# Mutating a minibinder against Immunity protein 50

Target, Immunity protein 50: MTLVEDLFTSQDYRRAAEPINWDPLKEQDALDDAQLLDCRVCPTANRAALLFEMRSALFYPMGNSALLVVRGLRSFQWDGVPQQQKLMAFSVVSSRPSRITDGGLRLELEFFPDGKVSVSGDRADFYLLEAHGIPEGPPGYPGRNLDQDRHELPSWNSDCTVLQSATTGAG

Starting minibinder: MIEEMLERVLREMEEIARTAPSRAEMLRRLIELRERYKEEEVEVIEDPEERLEAKIALHKAFRDFFDEHGLYGHVKEVLR

Predicted starting complex, target first:
Amino acid sequence: MTLVEDLFTSQDYRRAAEPINWDPLKEQDALDDAQLLDCRVCPTANRAALLFEMRSALFYPMGNSALLVVRGLRSFQWDGVPQQQKLMAFSVVSSRPSRITDGGLRLELEFFPDGKVSVSGDRADFYLLEAHGIPEGPPGYPGRNLDQDRHELPSWNSDCTVLQSATTGAG
Amino acid sequence: MIEEMLERVLREMEEIARTAPSRAEMLRRLIELRERYKEEEVEVIEDPEERLEAKIALHKAFRDFFDEHGLYGHVKEVLR
Repeated sequence: MTLVEDLFTSQDYRRAAEPINWDPLKEQDALDDAQLLDCRVCPTANRAALLFEMRSALFYPMGNSALLVVRGLRSFQWDGVPQQQKLMAFSVVSSRPSRITDGGLRLELEFFPDGKVSVSGDRADFYLLEAHGIPEGPPGYPGRNLDQDRHELPSWNSDCTVLQSATTGAG
Repeated sequence: MIEEMLERVLREMEEIARTAPSRAEMLRRLIELRERYKEEEVEVIEDPEERLEAKIALHKAFRDFFDEHGLYGHVKEVLR
């Protein structure tokens, strides 16, 4: 029994049963069509995480959510624009992993309708997850009341199973 | 130039929806179409800002089409 937040708070990464088939820590645009739901930065643990909706992610035949954890955090930057009247999901249109000096990782994401994230650190873990208790398909956007639909989305306190994982950097 | 690309994409998506023999085949063909346009039309753009604008426009066209046809609710079931 694992909560999504347990993957963020653990100092040890947990190996999944399988390595990931299409690795977002190495492959350009692997996260296309995923949606960024939330992020956390913990300065005292020097760590950040990005939580993704994966039911719309066309490169992944399994999994409904994902968590990226960046450890030994060096930078985190969110560049967004205000949304107007409706809540919209931030869908990934570009994901670009790269290596930085001393063997670290940078991941740069760009979104529809707009927005960017850049995060870098000494190492990262990516977890492809099955969060329990949510529907097969994501909520429709726009036109839905997301406050009423929160139970249909993965969250930090969702029970989950780690389906596949990837790691870069020192273990 | 982006507008011309989008007009062609929309026509091809409509043709796929009209002619595909199953929802699974429709999804497969739509994904192949998007990846072809990304490779042949978007990634060849030299200016990075123009390239990003084209990526966003292409993404939006496919997202709108998927929403109209209720395709997102079946993506994992169909692609398995």

All structures and effects described here came from computational predictions, and none was checked in the lab.

## Trial 1: Ile31→Leu + Gly73→Asp

Binder Ile31, in helix 2, rested against target Leu58, while Gly73, in helix 4, only grazed target Glu136 and Gly137. The pair was predicted to destabilize the complex, so the starting design remained the parent sequence. No reliable binding mode emerged. Aspartate may have been unwelcome near a glutamate, but neither mutation was tried alone.

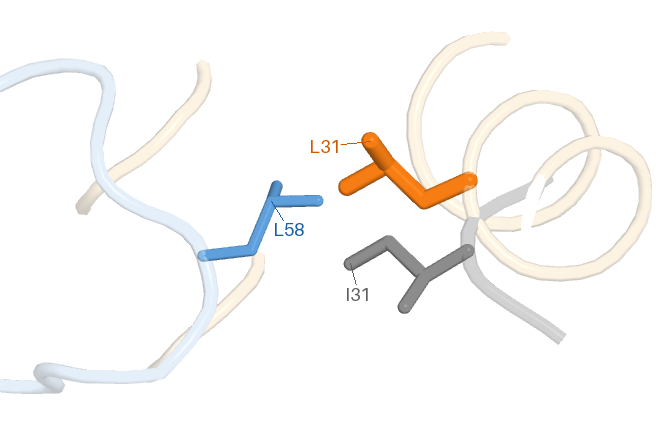
Ile31→Leu beside target Leu58, with the old side chain in gray, the new one in orange and target residues in blue. The close-ups each come from a single predicted structure, whose polar contacts are dashed; the discussion ignores those that don't recur across predictions.

## Trial 2: Leu52→Phe + Ile56→Leu + Asp67→Trp + Tyr72→Trp

Leu52 lay against target Glu110, and Tyr72 against target Ser56 and Pro138. Ile56 skimmed the target's Val93, Phe111 and Phe112, and Asp67 its Tyr141. The variant scored far below the parent sequence and could not be placed with confidence. The larger rings may have crowded the interface.

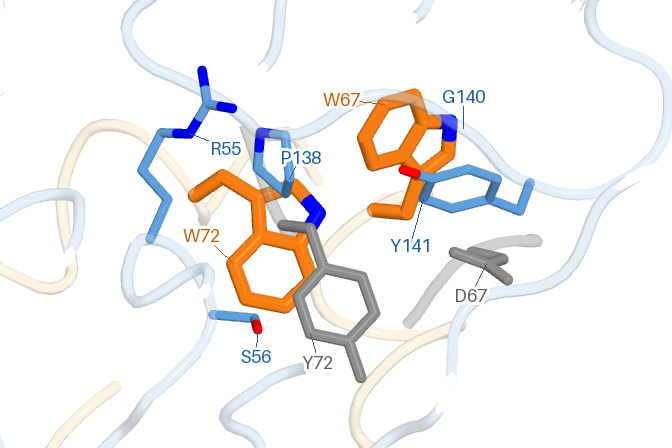
Tyr72→Trp and Asp67→Trp near target Ser56, Pro138 and Tyr141.

## Trial 3: Arg34→Asp + Tyr72→Arg

Arg34 formed a salt bridge with target Asp33, and Tyr72 covered target Ser56 and Pro138. Predicted affinity fell sharply, leaving no dependable model of the complex. Charge reversal at position 34 probably turned attraction into repulsion, though losing the tyrosine ring could also have mattered.

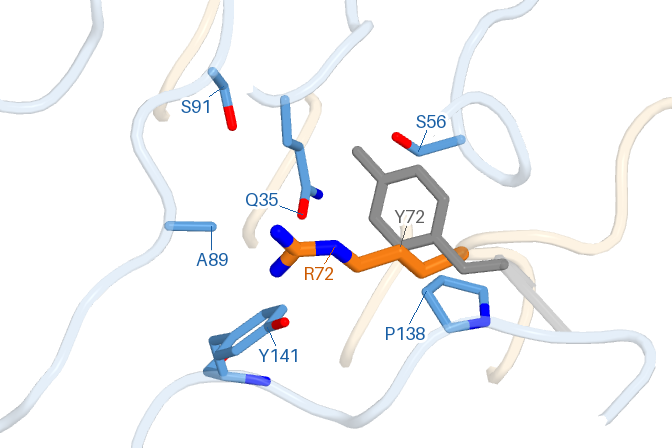
Tyr72→Arg overlaid on the parent's pose, near target Ser56, Pro138 and Tyr141.

## Trial 4: Ile31→Phe + Lys38→Asn + Leu52→Phe + Phe66→Leu

Ile31 and Phe66 both contacted target Leu58, Lys38 paired with target Asp32, and Leu52 met target Glu110. This set was computed to be strongly unfavorable. Its placement was uncertain, but asparagine could not have kept the salt bridge, and reshaping the pocket for target Leu58 may have added to the cost.

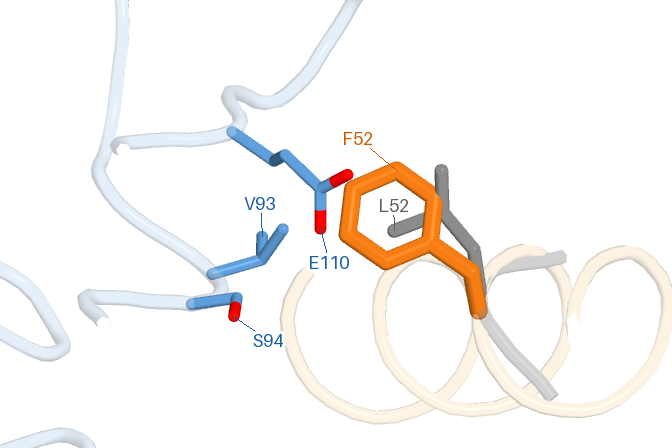
Leu52→Phe overlaid on the parent's pose, beside target Val93, Ser94 and Glu110.

## Trial 5: Val75→Pro

Val75 leaned on target Leu58 from helix 4. The mutant was inferior by the score and had no convincing pose. Proline lacks the backbone NH needed for helical hydrogen bonding, so it likely distorted this helix.

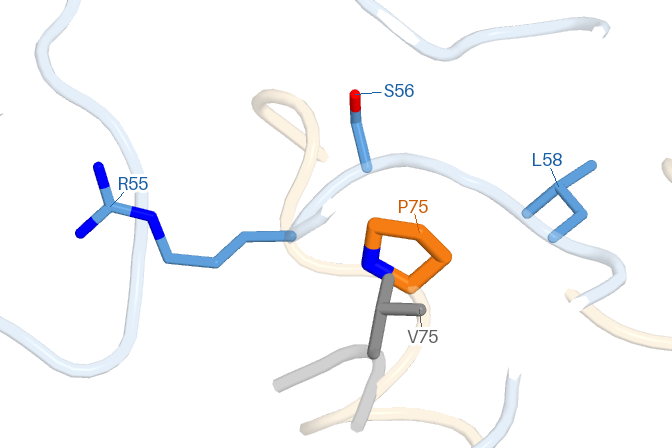
Val75→Pro near target Arg55, Ser56 and Leu58.

## Trial 6: Glu43→Met + Ile56→Phe

Glu43, in a loop, sat near the like-charged target Asp29, and Ile56 hardly reached the target. Predicted affinity fell. Met43 made no lasting contact, and Phe56 settled on target Val93. Binder Lys55 and His59 found new partners, but His59 stopped packing against target Asp33, Ser91 and Phe112. That displacement may have outweighed any relief of repulsion.

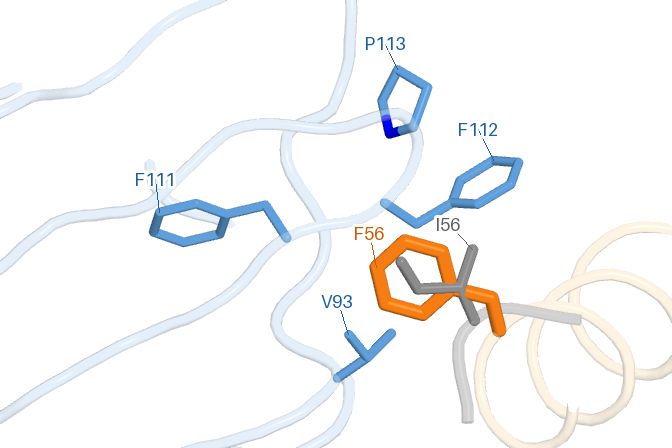
Ile56→Phe among target Val93, Phe111, Phe112 and Pro113.

## Trial 7: Ile56→Arg

Ile56, in helix 3, was only loosely in touch with target Val93, Phe111 and Phe112. Arginine was predicted to stabilize the complex greatly, and this variant became the parent sequence.

Arg56 lay along target Phe112, formed a salt bridge with target Asp114 and hydrogen-bonded to the backbone of target Phe111 and Gly115. Binder Lys55 traded its bridge to target Asp29 for packing on target Val93. The site apparently suited a long, nonpolar stem with a positive tip, which could serve both the ring and the acid.

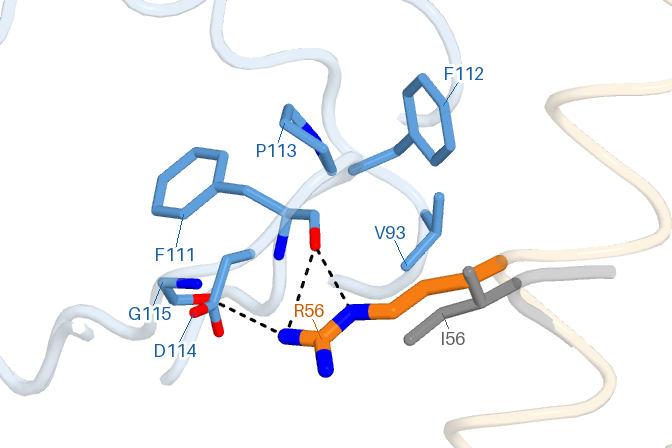
Ile56→Arg beside target Phe111, Phe112, Asp114 and Gly115.

## Trial 8: Arg80→Gln

The C-terminal Arg80 brushed target Pro61. The mutant scored level with the parent sequence and was not kept. Gln80 packed against that proline and hydrogen-bonded to its backbone, but such contacts may be worth little at a flexible chain end.

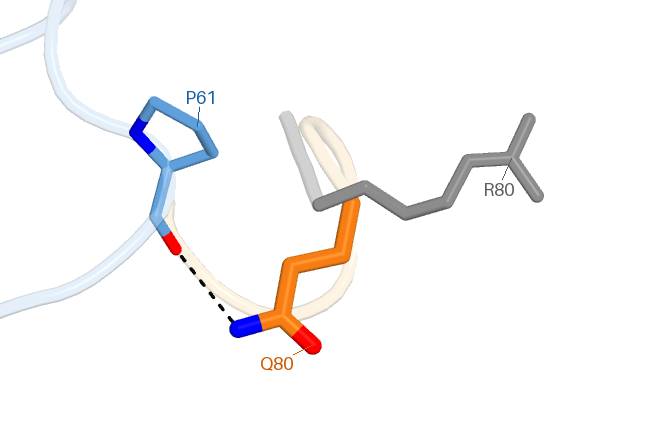
Arg80→Gln next to target Pro61.

## Trial 9: Lys55→Arg + Arg56→Lys

Lys55 contacted target Val93 and Ser94, while Arg56 engaged the target loop around Phe112 and Asp114. Predicted affinity rose, making this the new parent sequence.

Arg55 bridged to target Asp29 and both packed on target Val93 and bonded to its backbone. Lys56 retained target Phe112 and Asp114. Elsewhere, binder His59 gained a hydrogen bond to target Ser91, while binder Lys38 lost a bridge to target Asp29. Arginine's reach at 55 plausibly helped, although the swaps were not separated.

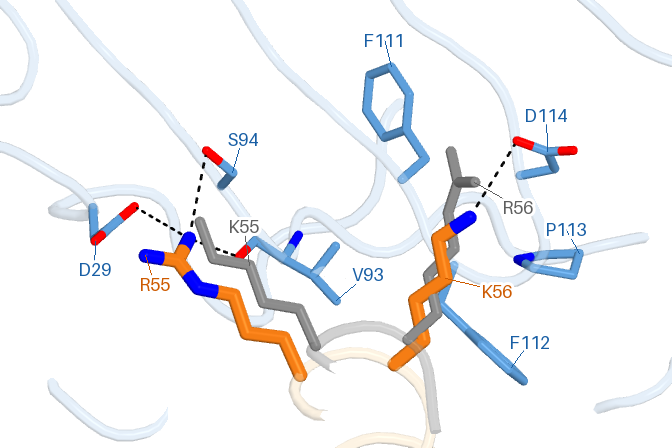
Lys55→Arg and Arg56→Lys with target Asp29, Val93, Phe112 and Asp114.

## Trial 10: Ile31→Leu + Lys60→Glu

Ile31 by then only skirted target Leu58 and Phe59, and Lys60 rested on target Phe112. The pair scored far below the parent sequence. Leu31 packed on target Leu58 and Glu60 stayed on the ring, while binder Glu35 lost target Phe59 and binder Arg63 lost target Phe112. These modest shifts did not clearly explain so large a drop.

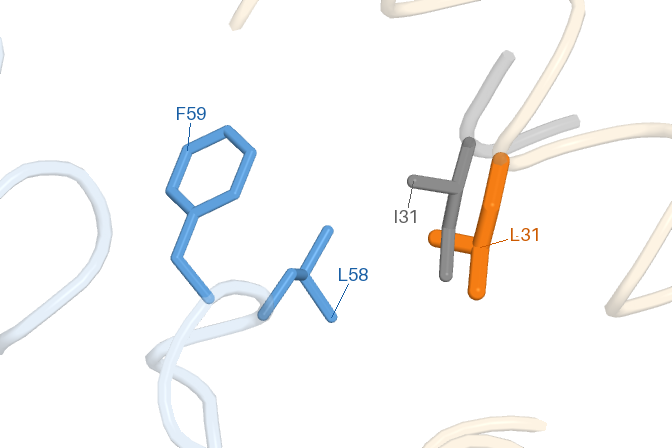
Ile31→Leu beside target Leu58 and Phe59.

## Trial 11: Glu35→Met + Tyr72→Leu + Val75→Asp + Lys76→Ala

Glu35 touched target Phe59, Tyr72 target Ser56 and Pro138, and Val75 target Leu58. Lys76 hydrogen-bonded to the backbone of target Met54, Tyr60 and Gly63. The combination was predicted to destabilize the complex severely, and no trustworthy pose was found. Alanine could not supply those bonds, and aspartate was probably a poor neighbor for leucine.

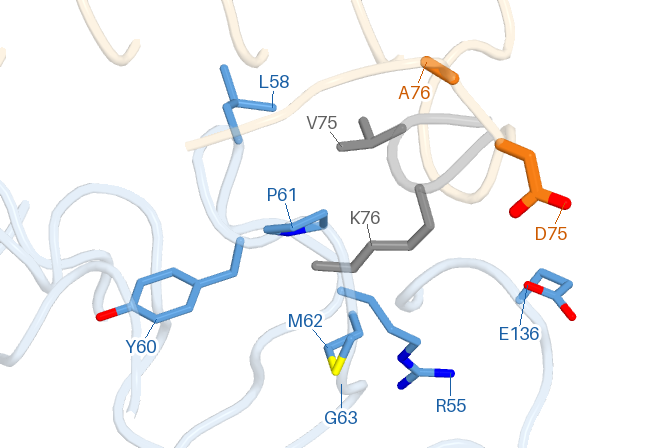
Lys76→Ala and Val75→Asp overlaid on the parent's pose, near target Leu58, Tyr60 and Gly63.

## Trial 12: Arg34→Tyr + Arg55→Val + Arg63→Asn + Leu79→Phe

Arg34 and Arg55 paired with target Asp33 and Asp29, respectively. Arg63 contacted target Ser91 and Phe112, and Leu79 nestled against target Leu58, Phe59 and Pro61. The variant was far inferior by the score, with its binding mode unresolved. Stripping so much positive charge from a face opposite aspartates was a likely cause.

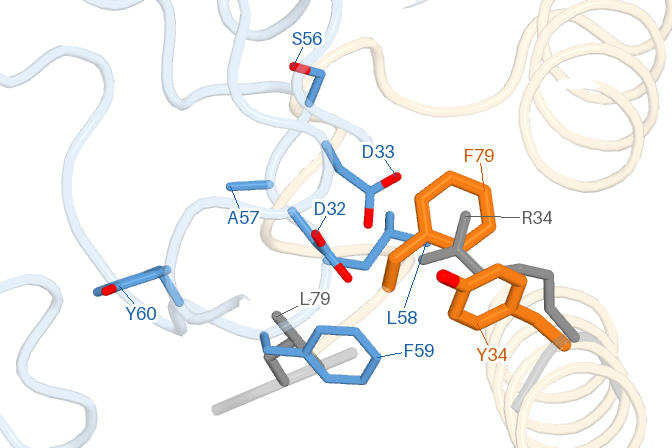
Leu79→Phe and Arg34→Tyr overlaid on the parent's pose, near target Asp32, Asp33, Leu58 and Phe59.

## Trial 13: Lys76→Arg

Lys76 bonded to the backbone of target Met54, Tyr60 and Gly63 and packed on target Pro61 and Met62. Predicted affinity hardly moved, and lysine was retained. Of those partners, Arg76 kept only Gly63, but it added a salt bridge to target Glu130, apparently an even trade.

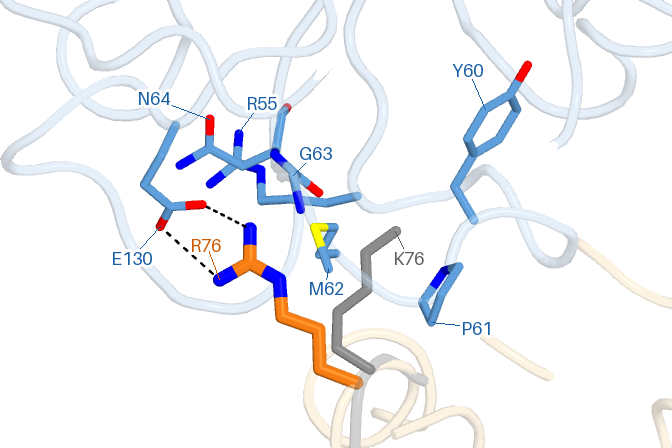
Lys76→Arg among target Tyr60, Pro61, Gly63 and Glu130.

## Trial 14: Ile31→Val + Lys38→Leu + Arg55→Leu + Phe66→Pro

Lys38 and Arg55 formed salt bridges with target Asp32 and Asp29, respectively. Phe66 pressed on target Leu58, which Ile31 only grazed. These mutations were computed to be highly unfavorable and gave no credible pose. The lost charges, a proline within helix 3, or both could have been responsible.

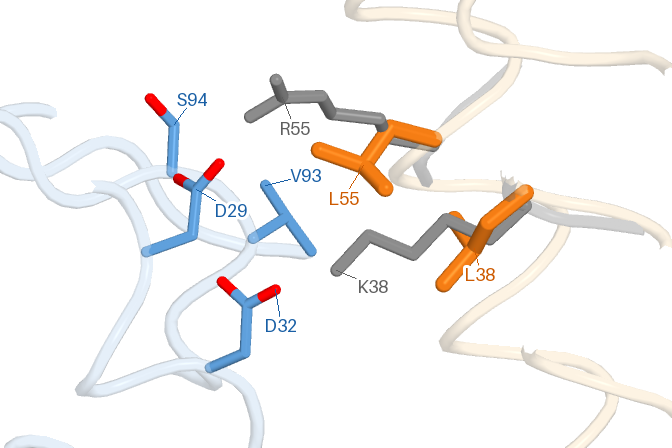
Arg55→Leu and Lys38→Leu overlaid on the parent's pose, near target Asp29, Asp32 and Val93.

## Trial 15: His59→Phe + Arg63→Tyr + Tyr72→Trp + Lys76→Leu

His59 hydrogen-bonded to target Asp33 and Ser91, and Arg63 also bonded to that serine. Tyr72 lay on target Ser56 and Pro138, and Lys76 held the target's loop backbone. Predicted affinity dropped steeply.

Phe59 preserved the histidine's packing, all the new rings reached target Tyr141, and Leu76 shifted to target Glu136. The hydrogen bonds from positions 59, 63 and 76 were gone, however, suggesting that hydrophobic contact could not replace them.

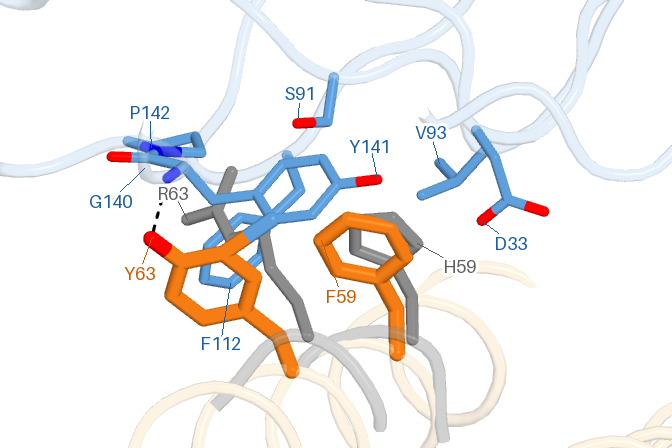
His59→Phe and Arg63→Tyr among target Asp33, Ser91, Phe112 and Tyr141.

## Trial 16: Ile31→Leu + Glu32→Ala + Lys60→Glu + Val75→Leu

Ile31 sat at the fringe of target Leu58 and Phe59, and Glu32 had no persistent target partner. Lys60 contacted target Phe112, and Val75 target Leu58. The variant scored above the parent sequence and replaced it.

Leu75 moved onto target Ser56, Glu60 stayed on target Phe112, and Leu31 and Ala32 made little or no contact. Binder Arg34 gained a bridge to target Asp32 and packing on target Leu58, while binder Arg63 lost its bond to target Ser91. Since Ile31→Leu + Lys60→Glu had fared badly in trial 10, the difference lay with Glu32→Ala, Val75→Leu or both, perhaps through a slight repositioning of the helices.

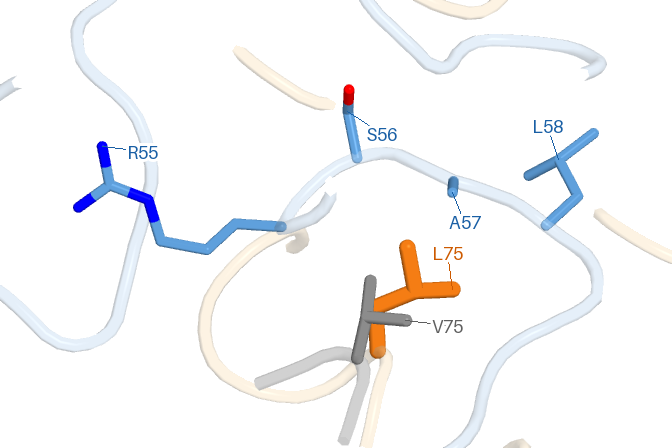
Val75→Leu near target Ser56, Ala57 and Leu58.

## The resulting design

The best design came from trial 16: MIEEMLERVLREMEEIARTAPSRAEMLRRLLALRERYKEEEVEVIEDPEERLEARKALHEAFRDFFDEHGLYGHLKEVLR

It carried Ile31→Leu + Glu32→Ala + Lys55→Arg + Ile56→Lys + Lys60→Glu + Val75→Leu. It scored far above the starting design, and its interface was modelled with confidence.

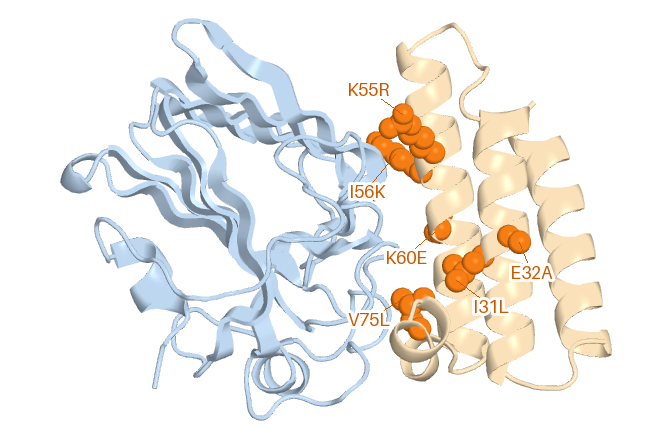
The final complex, with the target in pale blue, the binder in pale orange and side chains that differ from the start as orange spheres.

## What the predictions favored for this target

The predictions favored long, positive side chains facing the target's aspartates: binder Arg34 and Lys38 at Asp32 and Asp33, Arg55 at Asp29, and lysine or arginine at position 56 spanning Phe112 and Asp114. Position 56 gave the clearest single-mutation gain.

They also favored hydrogen bonding alongside packing, with binder His59 against target Asp33, Ser91, Val93 and Phe112, and lysine or arginine at 76 reaching the target's loop backbone. Binder Arg63 covered target Phe112 and Tyr141, while Tyr72, Leu75 and Leu79 packed around target Ser56, Leu58, Pro61 and Pro138.

The changes to avoid were helical prolines, removal of the positive charges facing aspartates, and hydrophobic replacements for hydrogen-bonding residues, though most of that evidence came from combined mutations.